# Minibinder substitutions against a bacterial OmpA-like domain-containing protein

Target sequence: MQSTAALKNIAKFLNANPEKKYLIVGHTDNVGDFDANIKLSTDRANAIVNVLVNKYSVNAAQLKAYGVGSTSPVANNATDDGTAINRRVEIVEQ

Starting binder, 70 residues: SKKEIVEAFFKKGKKLLKDNPGDEDALYDFAFSGYDILEEIEDDDGEDYEAFSAYLTAFLSKIEKIAKKQ

Computed backbone of the complex, before any changes:
């Protein structure tokens, strides 16, 4: 779960590097329909971009949002703790 | 039920906007928690997903407009 405190630190980093571009990549756990999870992760990534741009004044040109659904787990989806960890957003330098 | 959870979420959002319109951190944290509810919507035709997604988009837009009035 991304918090506004984490986004403030991310925005500070992005604003210090205005010439660099980043992908905001949303992820889900493996629960539910695969294509629905692609859409959900995309919607979550777009919401993160909205906050970075509108609240923290990040230049929209630095960011591009993508959702990859459940395709890149980092924890065990068979546990409640693992699924919670997989529901995340990552920042990837272009 | 999922419908009861969504209705409670709407009620809480309305109260936050009325009572704490200047607390942007709380408003954005609330909106982000809605995306976890979206993930749990079991929906054969996508209508409940799209309706709640539209609500969250509108909620984010309201926060934005409030911030711009300052």

All structures here were predicted, and every binding outcome was computed from them rather than measured.

## 1. Positions 29 and 49

The first mutant changed binder aspartate 29 to proline and tyrosine 49 to valine. Asp29, in helix 2, had hydrogen-bonded to target Thr4. Tyr49, in helix 3, had lain against target Lys39 and Leu40 and hydrogen-bonded to target Leu40 and Asp43.

In this binder, the pair reduced predicted binding, and the starting design remained the parent. No reliable complex emerged. Neither new side chain can hydrogen-bond and proline strains helices, so either could have been responsible.

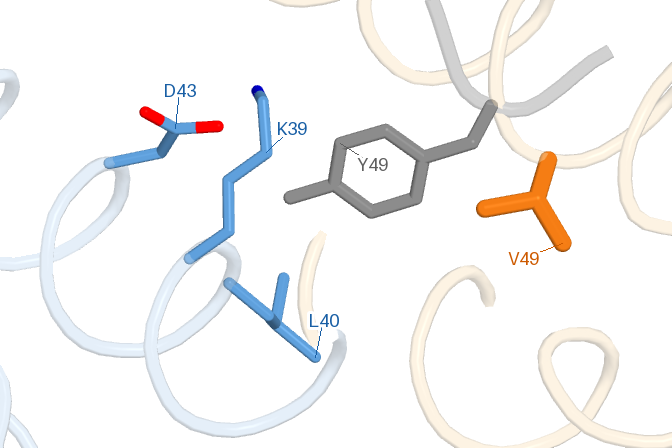
Tyrosine 49 to valine near target Lys39, Leu40 and Asp43, with the old side chain gray, the new one orange and target residues blue. In every panel, a dashed line is a polar contact in that particular model; the text counts only contacts that most of the models share.

## 2. Positions 29 and 39

Binder aspartate 29, the partner of target Thr4, and glutamate 39 both became arginine. Glu39 had formed salt bridges with target Arg44 and Arg87 while sitting close to the like-charged target Asp29.

Predicted affinity was retained, and the parent was kept. Arg29 moved to target Met1. Arg39 paired with target Asp29 but lay near target Arg87, apparently trading one repulsion for another.

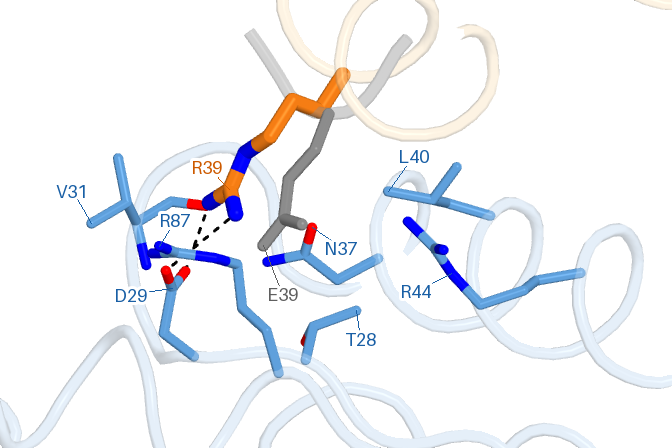
Glutamate 39 to arginine near target Asp29, Arg44 and Arg87.

## 3. Positions 50 and 64

In binder helix 3, glutamate 50 to tyrosine was combined with glutamate 64 to leucine. Glu50 had formed a salt bridge with target Lys39, and Glu64 a hydrogen bond with target Asn54.

Taken together, these appeared to disfavor binding in the model and were dropped. The binder's placement was uncertain, leaving no contacts to explain the decline.

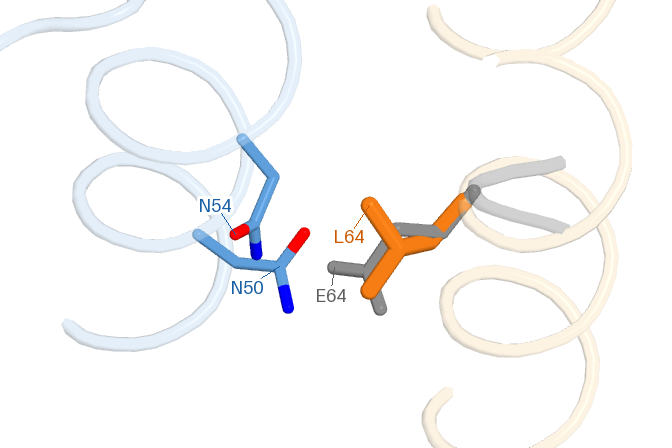
Glutamate 64 to leucine near target Asn50 and Asn54.

## 4. Position 39

This mutant changed binder glutamate 39 to glycine. Besides its charged neighbors, Glu39 had touched target Thr28 and Leu40.

Per the model, binding moved upward, and the mutant became the parent. Gly39 only grazed target Leu40, while binder Tyr28 gained contact with target Thr4. Relieving repulsion from target Asp29 may have outweighed the lost salt bridges, since this mixed-charge patch offers either charge a hostile neighbor.

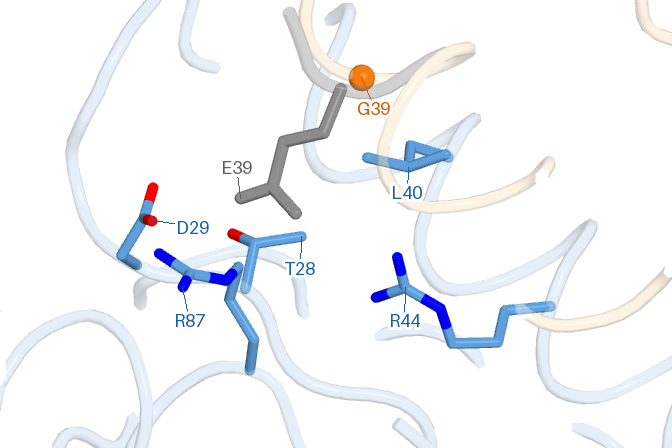
Glutamate 39 to glycine near target Asp29, Leu40, Arg44 and Arg87.

## 5. Position 25

Binder aspartate 25 to tyrosine replaced a helix 2 residue that had formed a salt bridge with target Lys55.

The substitution did not alter predicted binding and was not kept. Tyr25 rested on target Thr4 and Ala5. Binder Glu24 still paired with target Lys55, which may have made the second acid dispensable.

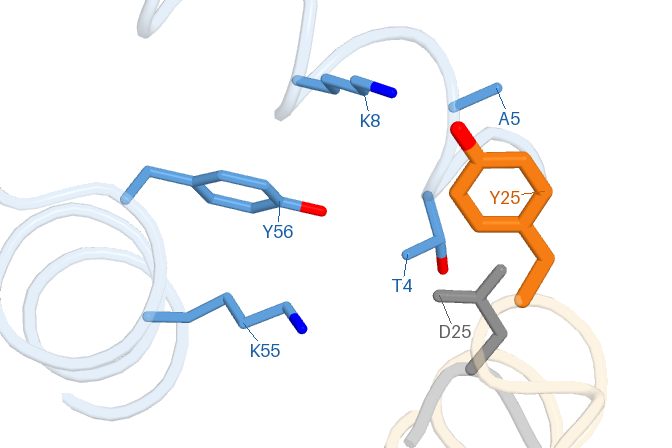
Aspartate 25 to tyrosine near target Thr4, Ala5 and Lys55.

## 6. Positions 25 and 64

Binder aspartate 25 to glycine accompanied glutamate 64 to threonine. In the parent, Asp25 had paired with target Lys55 and Glu64 had leaned on target Asn54.

Computed affinity stayed level with the parent, which was retained. The Gly25 backbone hydrogen-bonded to target Thr4, and Thr64 still reached target Asn54. Neither acid seemed essential.

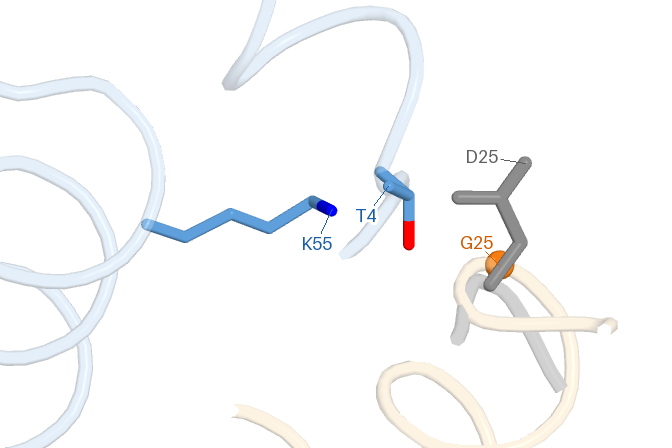
Aspartate 25 to glycine near target Thr4 and Lys55.

## 7. Positions 28 and 35

This mutant changed binder tyrosine 28 to phenylalanine and tyrosine 35 to isoleucine, both in helix 2. Tyr28 had contacted target Thr4, Val51 and Lys55. Tyr35 had covered target Asp43, Arg44 and Ala47, its backbone hydrogen-bonding to Arg44.

Together, the substitutions were predicted to disfavor binding strongly and were discarded. No trustworthy pose was found. Losing the broad ring at 35 is a plausible cause, but the missing hydroxyl at 28 could not be excluded.

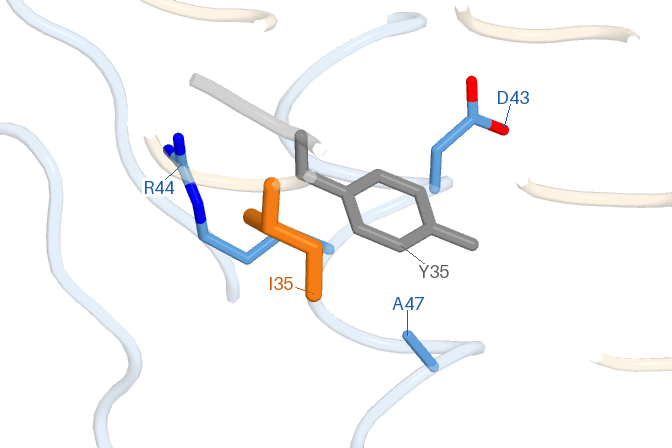
Tyrosine 35 to isoleucine near target Asp43, Arg44 and Ala47.

## 8. Positions 42 and 64

Binder glutamate 42 to lysine was paired with glutamate 64 to threonine. Glu42, in helix 2, had made no consistent target contact, whereas Glu64 had touched target Asn54.

Modelled binding moved sharply upward, making this the new parent. Lys42 lay along target Ala36, Asn37 and Leu40 and hydrogen-bonded to target Asn37 and the Val31 backbone. Neighboring binder Asp43 engaged target Gly32 and Asp33, and Thr64 stayed on target Asn54.

Lysine suits such a site, with a long hydrocarbon stem for packing and an amine for carbonyl oxygens. It was the likelier contributor, since Thr64 had appeared in the neutral mutant 6, but it was never tested alone.

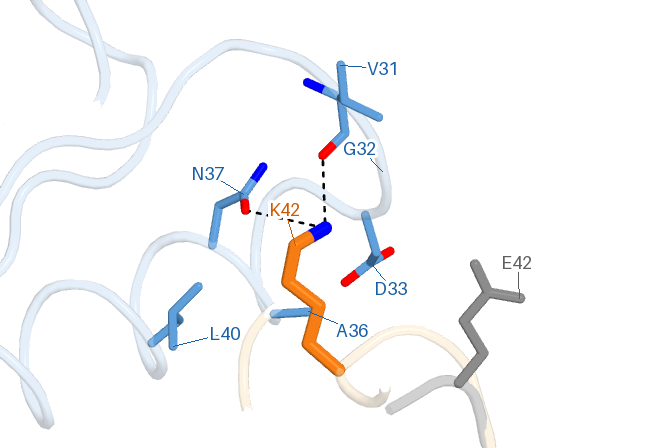
Glutamate 42 to lysine near target Val31, Ala36, Asn37 and Leu40, with the old binder laid onto the new pose.

## 9. Position 29

Binder aspartate 29 to arginine was now made alone. Asp29 had hydrogen-bonded to target Thr4, including its backbone.

In this binder, the substitution reduced predicted binding and was dropped. Arg29 found no lasting partner, and binder Lys42 lost its bond to target Asn37. Arginine probably could not replace the carboxylate as a hydrogen-bond acceptor. Mutant 2 had tolerated it, but in another parent and alongside a second substitution.

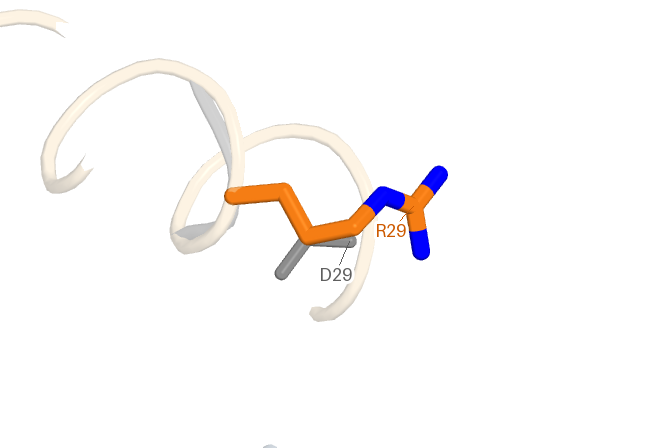
Aspartate 29 to arginine, with the old binder laid onto the new pose and no target residue close enough to draw.

## 10. Positions 25 and 28

This mutant changed binder aspartate 25 to serine and tyrosine 28 to histidine. Both had contacted target Lys55, and Tyr28 had also reached target Thr4 and Val51.

Predicted affinity diminished greatly, so the parent stayed. Ser25 only brushed target Thr4, and His28 lost it while keeping target Val51 and Lys55. Binder Asp29 lost its bond to the Thr4 backbone, and binder Leu60 left target Ala47 and Asn50. Given the earlier tolerance at 25, the smaller, more polar ring at 28 was the main suspect.

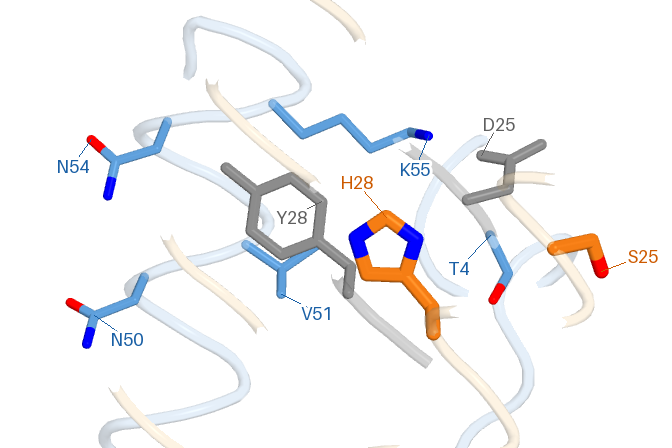
Tyrosine 28 to histidine and aspartate 25 to serine near target Thr4, Val51 and Lys55.

## 11. Position 64

Binder threonine 64 to serine removed a methyl group from the residue resting on target Asn54.

Taken on its own, this appeared binding-neutral in the model and was not adopted. Ser64 held the same contact, suggesting that the methyl contributed little.

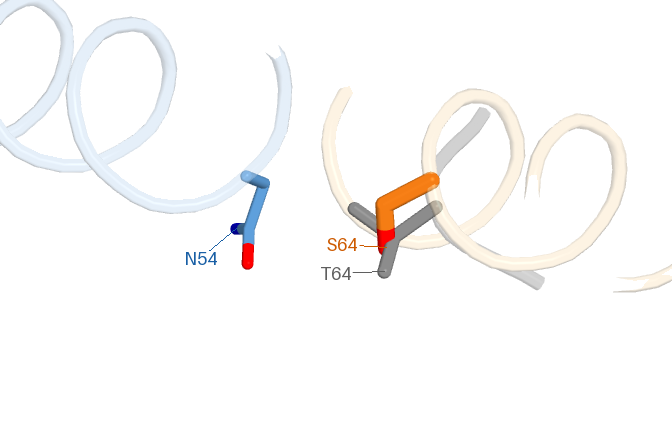
Threonine 64 to serine beside target Asn54.

## 12. Position 49

Binder tyrosine 49 to phenylalanine removed a hydroxyl. Tyr49 had lain against target Lys39 and hydrogen-bonded to target Asp43.

Per the model, binding moved downward, and Tyr49 was kept. Phe49 touched target Ala36, Lys39 and Leu40, while binder Lys42 lost target Ala36 and Leu40 and binder Glu50 lost its salt bridge. Binder Ser53 picked up target Asp43, apparently without compensating. The hydroxyl probably held the ring where it left room for Lys42.

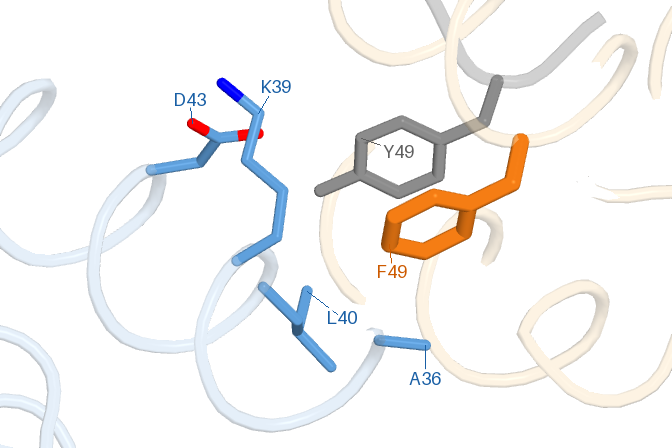
Tyrosine 49 to phenylalanine near target Ala36, Lys39, Leu40 and Asp43.

## 13. Positions 49 and 50

Binder tyrosine 49 to arginine came with glutamate 50 to glycine. Both had engaged target Lys39, and Tyr49 had also bonded to target Asp43.

The pair greatly reduced predicted binding and was discarded. Gly50 made no stable contact. Arg49 hydrogen-bonded to target Asn37 and the Val31 backbone, and binder Lys42 lost those same bonds. Competition for one site may have compounded the lost salt bridge.

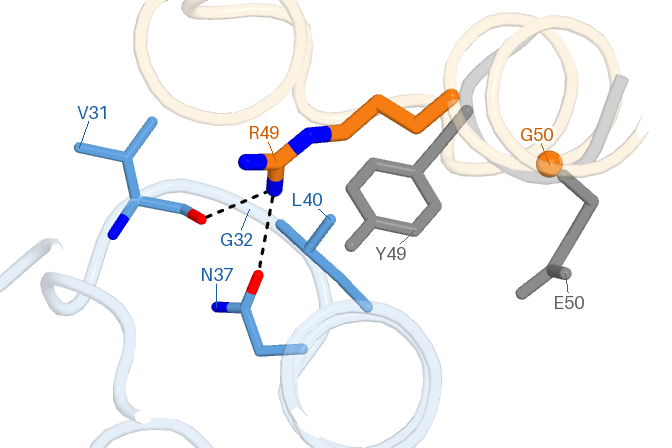
Tyrosine 49 to arginine and glutamate 50 to glycine near target Val31, Asn37 and Leu40, with the old binder laid onto the new pose.

## 14. Positions 32 and 64

This mutant changed binder phenylalanine 32 to leucine and threonine 64 to valine. Phe32, in helix 2, had sat against target Thr4, Ala47, Ile48 and Val51, and Thr64 against target Asn54.

Predicted affinity improved, and the mutant became the parent. Leu32 touched only target Ala47 and Val51, and Val64 kept target Asn54. Binder Glu24 regained a salt bridge with target Lys55, and binder Asp29 settled against target Thr4. A smaller hydrophobe may have seated the helix better, though neither substitution was isolated.

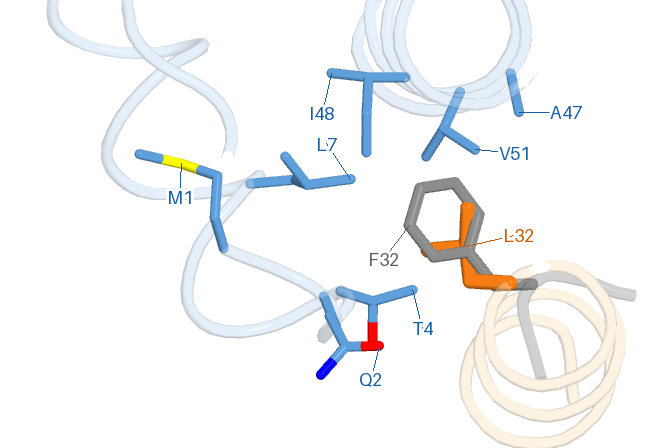
Phenylalanine 32 to leucine near target Thr4, Ala47, Ile48 and Val51.

## 15. Positions 25 and 36

Binder aspartate 25 to serine was combined with aspartate 36 to tryptophan. These helix 2 acids had formed salt bridges with target Lys55 and Arg44, respectively.

Taken together, the substitutions were predicted to disfavor binding and were dropped. Ser25 hydrogen-bonded to target Lys55, Trp36 spread over target Met1, Arg44 and Arg87, and binder Leu60 lost target Ala47. The added packing probably did not repay the lost charge pairing.

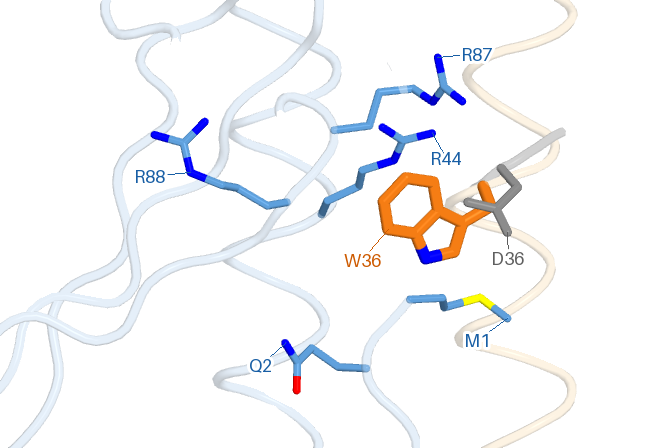
Aspartate 36 to tryptophan near target Met1, Arg44 and Arg87.

## 16. Positions 32 and 64

This mutant changed binder leucine 32 to tyrosine and valine 64 to threonine. Leu32 had contacted target Ala47 and Val51, and Val64 target Asn54.

Computed binding moved steeply downward, and the parent was kept. Tyr32 reached target Thr4, Ala47 and Ile48 but lost Val51, while Thr64 stayed on target Asn54. Binder Glu24 and Leu60 also lost contacts. The previous parent had carried Thr64 with Phe32, so a hydroxyl crowding this nonpolar patch was the likely problem.

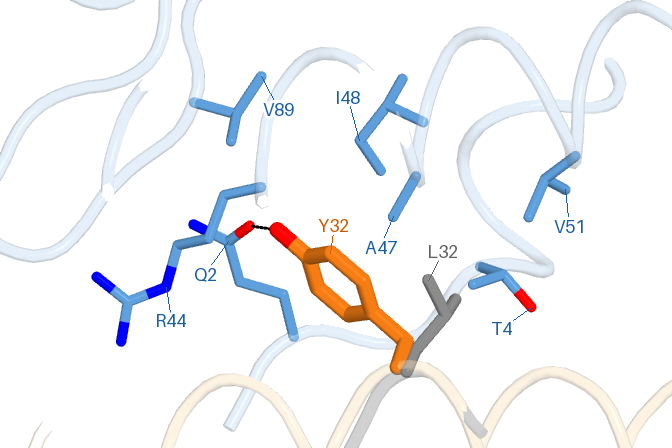
Leucine 32 to tyrosine near target Thr4, Ala47, Ile48 and Val51.

## 17. Positions 25 and 32

Binder aspartate 25 to arginine accompanied leucine 32 to tyrosine. Asp25 had paired with target Lys55, and Leu32 had rested on target Ala47 and Val51.

The pair greatly reduced predicted binding and was not kept. The model could not place the binder reliably. This strengthened the suspicion of Tyr32, although Arg25 might also have repelled target Lys55.

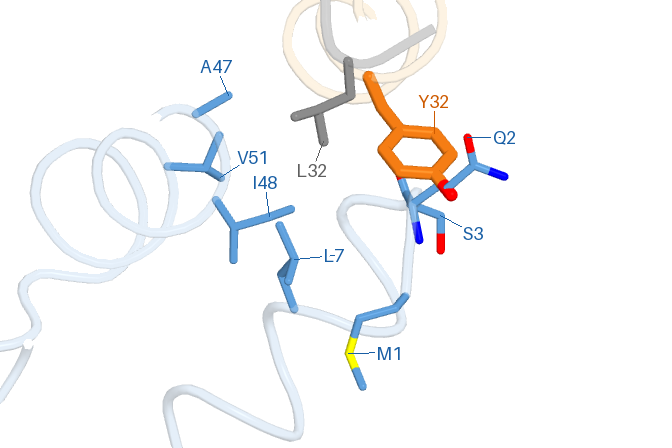
Leucine 32 to tyrosine near target Leu7, Ala47, Ile48 and Val51, with the mutant laid onto the earlier design's pose.

## 18. Positions 29 and 60

This mutant changed binder aspartate 29 to glutamate and leucine 60 to methionine. Asp29 had hydrogen-bonded to target Thr4, and Leu60, in helix 3, had touched target Ala47 and Asn50.

Predicted affinity was retained, and the parent stayed. Both new residues reproduced the old contacts, suggesting that chemical character mattered more here than exact length.

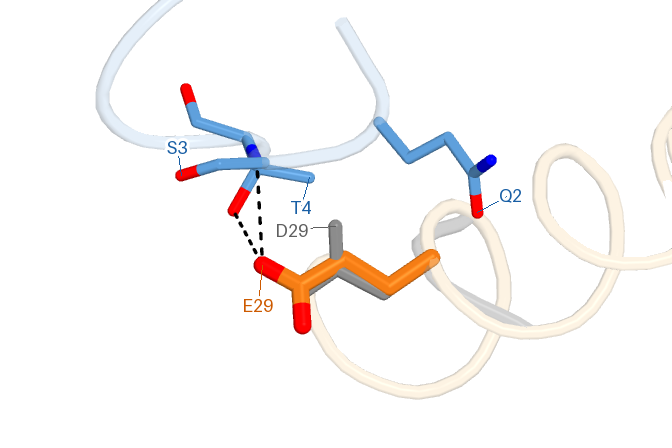
Aspartate 29 to glutamate near target Gln2, Ser3 and Thr4.

## What the predictions favor

The best design was mutant 14, carrying Leu32, Gly39, Lys42 and Val64. It was predicted to bind far better than the starting design, with a confidently modelled interface.

Final binder: SKKEIVEAFFKKGKKLLKDNPGDEDALYDFALSGYDILGEIKDDDGEDYEAFSAYLTAFLSKIVKIAKKQ

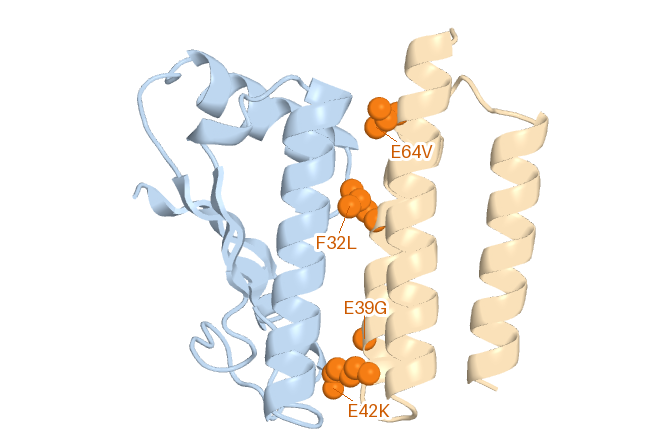
The final complex, with the target pale blue, the binder pale orange and side chains that differ from the start as orange spheres.

The predictions favor a binder whose helix 2 covers target Ala47 and Val51 with a moderate hydrophobe such as Leu32, flanked by Tyr28 and Tyr35. They favor an acid at binder position 29 for target Thr4 and, less certainly, acids at 36 for target Arg44 and at 50 for target Lys39. The largest predicted gain came with binder Lys42 reaching target Val31 and Asn37, an arrangement apparently supported by binder Tyr49 bonding to target Asp43.

Binder position 39 fared best as glycine, with no charge facing the target's mixed-charge patch. Position 60 accepted leucine or methionine, 64 accepted several small residues, and 25 tolerated tyrosine or glycine. The predictions argue against arginine at binder position 29 and removing the hydroxyl at 49. On evidence from paired substitutions, they also discourage tyrosine at 32, tryptophan at 36 and replacing the tyrosines at 28 and 35.